# Mutating a minibinder against Immunity protein 30 domain-containing protein

The target is Immunity protein 30 domain-containing protein: MFTDTLSSFLEKLASEEDLDEWYLSTFIDENIYSLSPTEAFEFSSHVIKLIKEKAPPDYTYELLSILLALQRQSNTTQIPETLKNSLNLFDDLIKKNPEKYVLNLAHELAQNYRIKL

The binder starts as: SEKLDRAIEKAEKAKGIDLDELLEHAREILRALVPVFRKTDPKIKKNQIERKRSLNMIFNILFRVAKQNKIGTSEKEFLKKYRAIYEELAAQ

Backbone model:
Amino acid sequence: MFTDTLSSFLEKLASEEDLDEWYLSTFIDENIYSLSPTEAFEFSSHVIKLIKEKAPPDYTYELLSILLALQRQSNTTQIPETLKNSLNLFDDLIKKNPEKYVLNLAHELAQNYRIKL
Amino acid sequence: SEKLDRAIEKAEKAKGIDLDELLEHAREILRALVPVFRKTDPKIKKNQIERKRSLNMIFNILFRVAKQNKIGTSEKEFLKKYRAIYEELAAQ
């Protein structure tokens, strides 16, 4: 359900459709704020996997934003299993991506997970 | 813009503030943001995406400030107020 909804959202981003001003916050409000902390933690693993696979690479910002919302909703600093296997993920993103939007999210996520950069 | 950057920095340095004070910081930032948006062609896809990403980035910064100041608002409630402020300012 969440994974199908996320896939549809990413497809919409890739389309020529002009998205609502609140495209990302609307997705988060409709699909993340209603999750239990346990569900949010479990779905974080899926989103991390997508970020690691760089699929799709054009939407790393959106995936990081969704991960941050999931991490906040999970009410934990516990590191999901898919991230434990790739603790260098945020440091790699910071080094490889010059965009301020991505840098800010990667720094905040590393802080929230207690990962040293 | 320099005005926008100064407003964001001021919010990030804020300590001991309550929700009303945080929302005034949000208003100051968004008041500086709207003219920046108006300078770009809204029909260009890149500008549409960058506007949306800027709004989301600023929200995340402000909500982090809320948590740092132990303001007892949920992310959902704070987002609702943040959106309302932007929509008011953008309509002017």

All structures and binding effects here are predicted from modelled interfaces, not measured.

## Tyr82Lys

Would you keep the Tyr82Lys mutant or drop it? Drop it; predicted binding suffers badly. Tyr82, on the binder's fourth helix, rests against target Trp22, which lysine only grazes. Binder Glu87 also loses its hydrogen bond to Trp22. A flexible, charged chain is probably a poor substitute for a ring here.

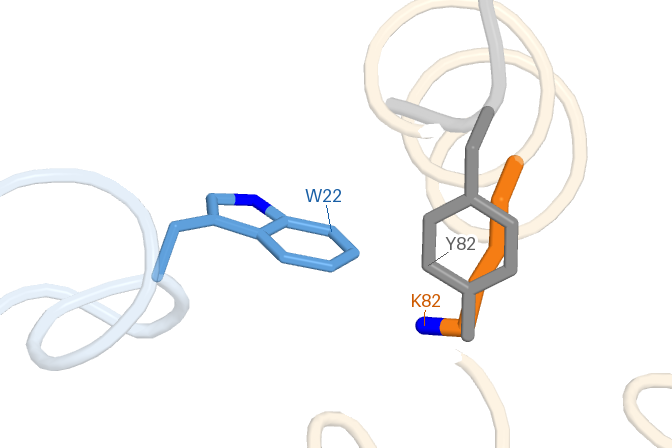
Tyr82Lys beside target Trp22, with the old side chain gray, the new one orange and the target blue. Each close-up shows one of several predicted models, with close polar atoms joined by dashes; only those that persist from model to model count as bonds in the text.

## Arg83Tyr

Does Arg83Tyr improve binding to the target? No, it makes predicted binding much worse. Tyrosine keeps this fourth-helix position against target Trp22 and adds contact with target Glu21, so local packing doesn't explain the result. The cost may lie elsewhere: binder Lys52 and Asn56 lose hydrogen bonds to the target's Leu19 backbone and Ser65, respectively.

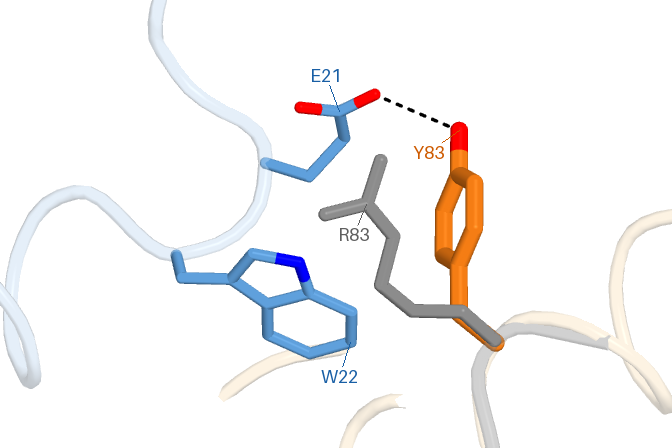
Arg83Tyr near target Glu21 and Trp22, with the parent laid onto the mutant's pose.

## Phe63Asp

Is binding enhanced by Phe63Asp? No, it is predicted to be greatly diminished. Phe63, on the binder's third helix, lies against target Arg72. Aspartate could in principle pair with that arginine, but the mutant cannot be placed reliably on the target, so its contacts are unknown. Losing the ring is a plausible cause.

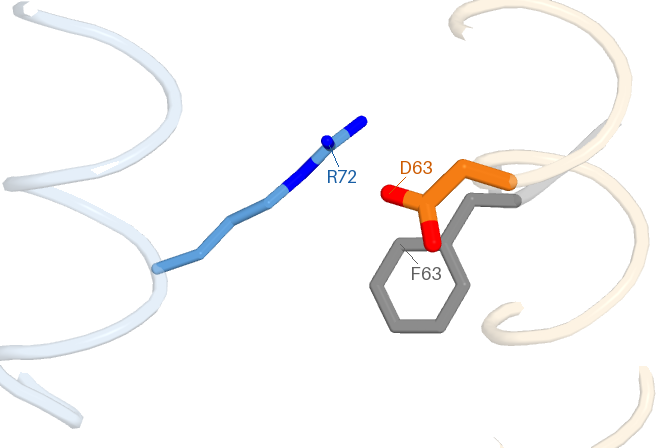
Phe63Asp near target Arg72, with the mutant laid onto the parent's pose.

## Glu87Asp

Is this binder improved by Glu87Asp? It appears so, with a large predicted gain. The shorter acid on the fourth helix gives up a hydrogen bond to target Trp22 and sits near the like charge of target Glu21, neither of which explains the gain. Distant changes may contribute: binder Arg53 gains a salt bridge to target Glu99, and binder Lys67 is no longer close to target Arg72. This mutant becomes the parent sequence.

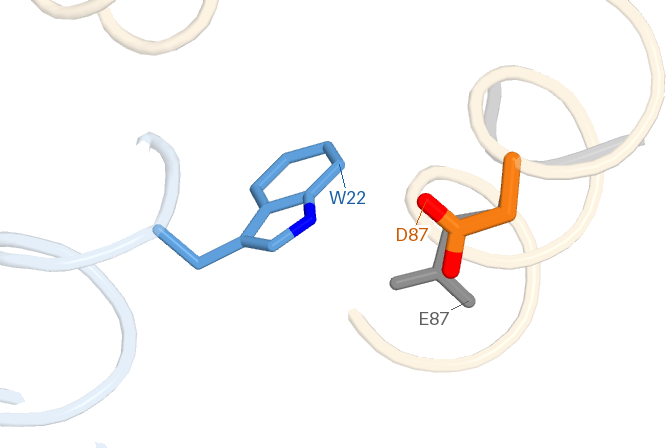
Glu87Asp beside target Trp22.

## Tyr86Glu

Would you keep Tyr86Glu or drop it? Either way; predicted binding hardly shifts, and the parent sequence stays. Like tyrosine, glutamate touches target Trp22 from the fourth helix, though it brings a negative charge near target Glu21. A ring seems less necessary here than at binder position 82.

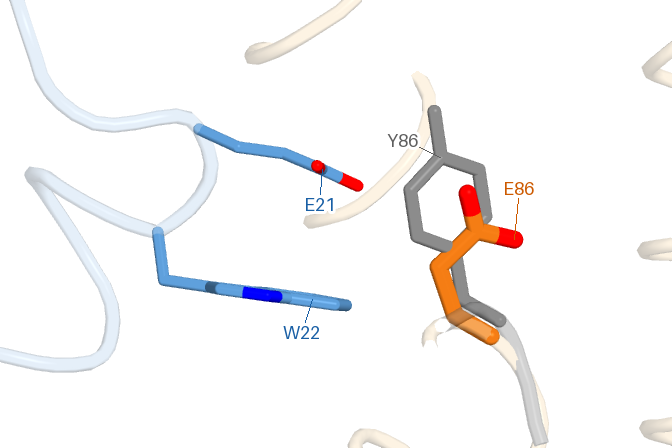
Tyr86Glu beside target Glu21 and Trp22.

## Lys76Glu

Does Lys76Glu improve binding? No, it makes predicted binding worse. Both side chains reach target Tyr33 from the fourth helix, but lysine forms a salt bridge with target Asp29, whereas glutamate sets one acid beside another. Trading attraction for repulsion is the likely cost, although binder Arg53 also loses its bridge to target Glu99.

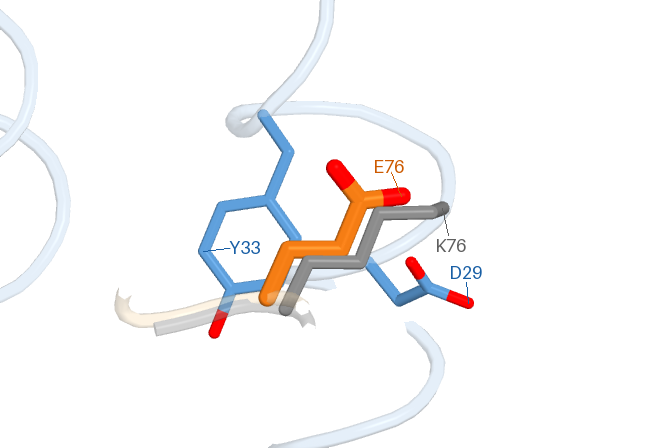
Lys76Glu beside target Asp29 and Tyr33.

## Arg53Ser

Is binding enhanced by Arg53Ser? No, it is sharply diminished in the prediction. From the third helix, Arg53 lies against target Tyr61 and Tyr101 and forms salt bridges with target Glu62 and Glu99. Serine still touches both rings, but the bridges and a backbone hydrogen bond to Tyr61 disappear. This acidic patch seems to call for a long, positive side chain.

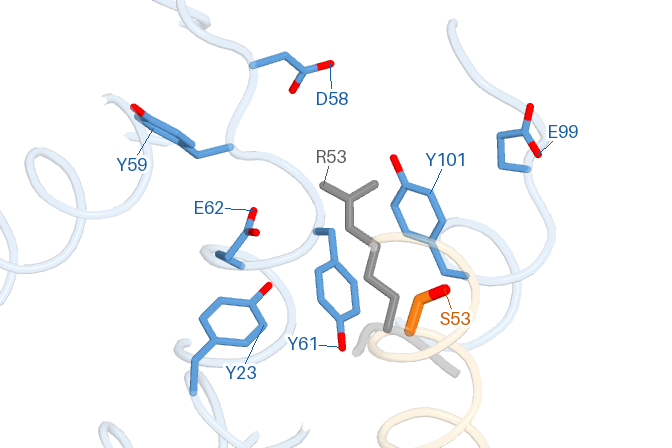
Arg53Ser among target residues including Tyr61, Glu62, Glu99 and Tyr101.

## Phe63Tyr

Is this binder improved by Phe63Tyr? It appears not; predicted binding stays about level. Tyrosine lies against target Arg72 as phenylalanine does, which suggests that the shared ring matters and the hydroxyl adds little. The parent sequence keeps Phe63.

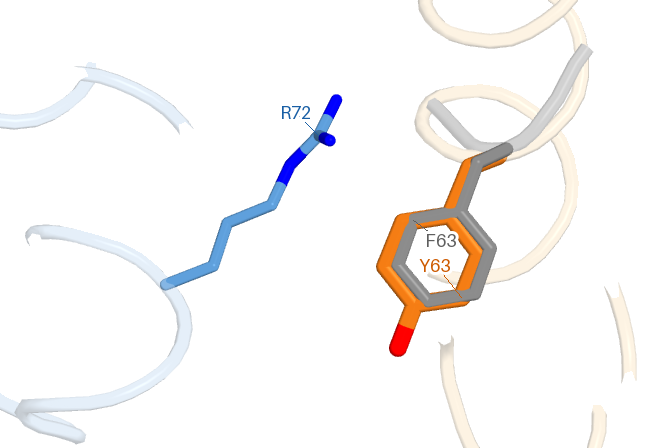
Phe63Tyr beside target Arg72.

## Phe63Gln

Would you keep Phe63Gln or drop it? Drop it; predicted binding falls steeply. Glutamine replaces the ring's packing with hydrogen bonds to target Tyr33 and Arg72. Meanwhile, Arg72 loses its hydrogen bond with binder Asn60 and its salt bridge with binder Glu75. Taken together, the mutations at position 63 suggest that this arginine is better served by an aromatic face than by another polar partner.

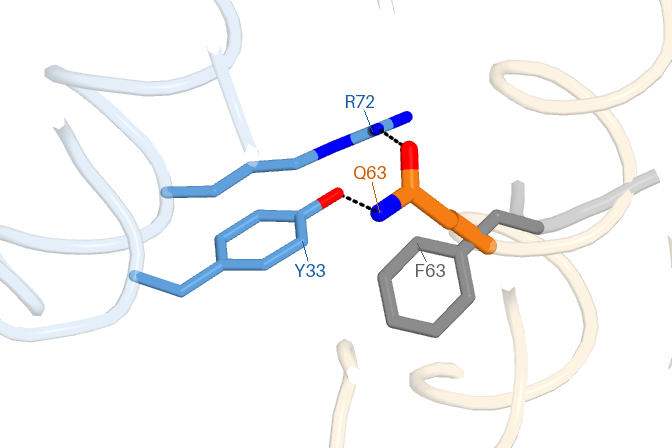
Phe63Gln beside target Tyr33 and Arg72.

## Lys52Arg

Does Lys52Arg improve binding to the target? Yes, by a wide predicted margin. Lysine, on the third helix, pairs with target Asp18 and bonds to the target's Leu19 backbone. Arginine instead pairs with target Glu62 and lies against target Glu21 and Leu24, while binder Gln48 picks up hydrogen bonds to Asp18 and the Leu19 backbone.

The longer, broader side chain may help by reaching a new acid while a neighbor takes over the old partners. Lys52Arg joins Glu87Asp in the parent sequence.

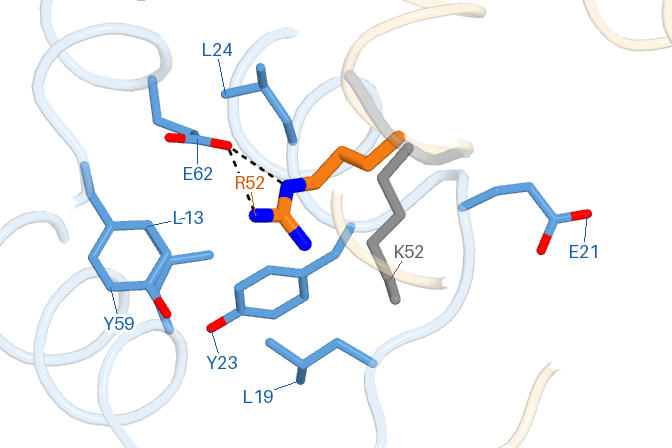
Lys52Arg among target residues including Leu19, Glu21, Leu24 and Glu62.

## Asn60Asp

Is binding enhanced by Asn60Asp? No, predicted binding is essentially unaltered. This third-helix position still touches target Leu68, and its hydrogen bond to target Arg72 becomes a salt bridge. The cost of stripping water from a charged group may offset the added attraction. Asn60 stays.

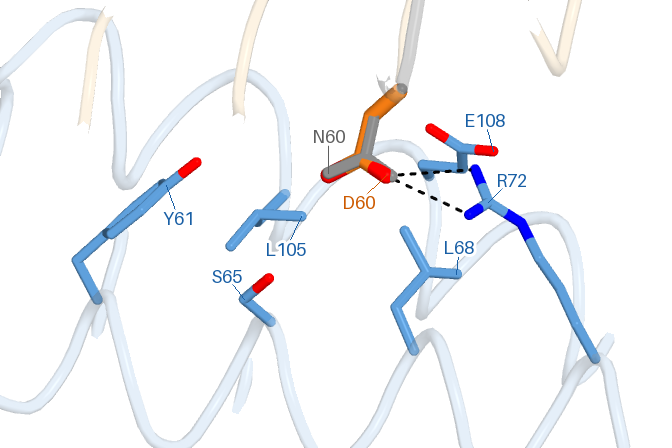
Asn60Asp among target residues including Leu68 and Arg72.

## Phe59Leu

Is this binder improved by Phe59Leu? It appears not; the prediction is much the same. Phe59, on the third helix, only brushes target Tyr33 and Arg72, and leucine makes no consistent contact with the target. There was probably little to lose, and the parent sequence is unchanged.

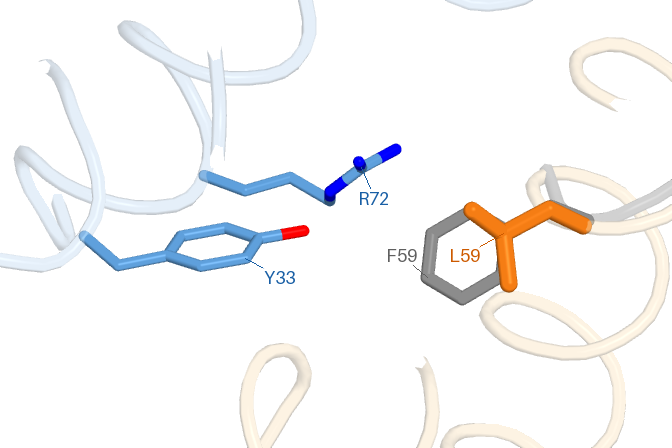
Phe59Leu near target Tyr33 and Arg72.

## Arg83Trp

Would you keep Arg83Trp or drop it? Either way; computed binding holds about steady, so Arg83 stays. Tryptophan preserves contact with target Trp22 but lacks the hydrogen bond that arginine now makes to target Thr26. Since tryptophan is tolerated, neither bulk nor lost charge readily explains the tyrosine result, though that mutant had a different parent sequence.

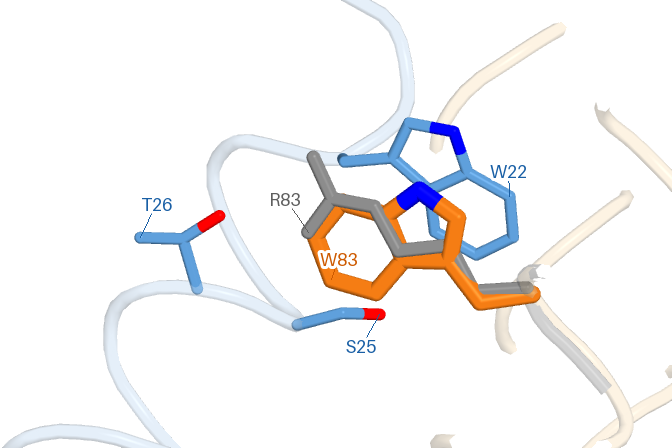
Arg83Trp beside target Trp22, Ser25 and Thr26.

## Arg64Leu

Does Arg64Leu improve binding? No, it is predicted to be roughly neutral. Arg64, on the third helix, forms a salt bridge with target Glu108, which leucine scarcely reaches. That bridge apparently contributes little, as is common when water competes for the charges. The mutation is not carried forward.

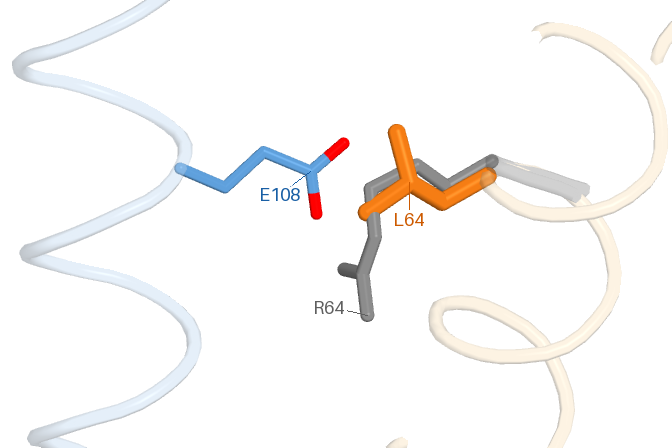
Arg64Leu near target Glu108.

## Glu75Arg

Is binding enhanced by Glu75Arg? No, predicted binding is greatly diminished. From the fourth helix, Glu75 hydrogen-bonds to target Tyr33 and pairs with target Arg72. Arginine gives up both bonds, turning to the target's Asp29 and Ser25 backbone, and binder Arg52 loses its bridge to target Glu62. The new bonds seem unable to compensate for these losses.

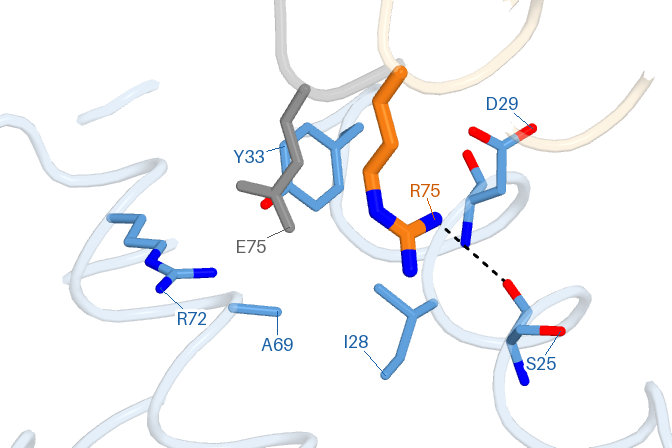
Glu75Arg among target residues including Ser25, Asp29, Tyr33 and Arg72.

## Lys67Thr

Is this binder improved by Lys67Thr? It appears not; predicted binding barely moves. Threonine removes a third-helix positive charge from near target Arg72 but finds no lasting contact of its own. Any repulsion from the flexible lysine is probably mild, and Lys67 stays.

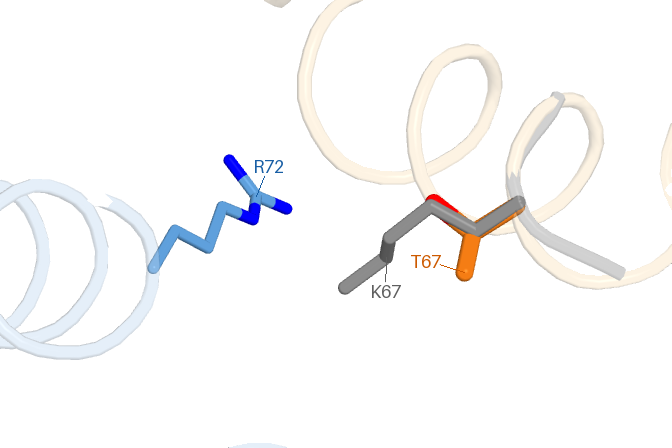
Lys67Thr near target Arg72.

## What the target wants from a binder

The best design carries Lys52Arg and Glu87Asp. Its interface is modelled with confidence, and it is predicted to bind far better than the starting design.

Its sequence is: SEKLDRAIEKAEKAKGIDLDELLEHAREILRALVPVFRKTDPKIKKNQIERRRSLNMIFNILFRVAKQNKIGTSEKEFLKKYRAIYDELAAQ

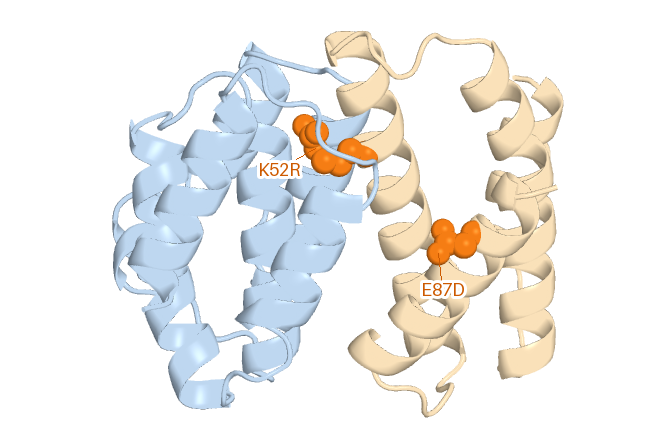
The final complex, with the target pale blue, the binder pale orange, and Lys52Arg and Glu87Asp as orange spheres.

On the binder's third helix, the predictions favor arginines at 52 and 53, which together engage target Glu62 and Glu99, and an aromatic ring at 63 against target Arg72. On the fourth helix, they favor an acid at 75 for that same arginine, a positive charge at 76 for target Asp29, and tyrosine at 82 against target Trp22. Aspartate is preferred to glutamate at 87 for unclear reasons; in the final model it hydrogen-bonds to Trp22, as glutamate did at the start.

Binder positions 59, 60, 64, 67 and 86 each tolerate the one substitution tried. The predictions argue against reversing the charges at 75 or 76, shrinking Arg53 to serine, placing tyrosine at 83, or trading the rings at 63 and 82 for nonaromatic polar side chains, even when those offer new hydrogen bonds.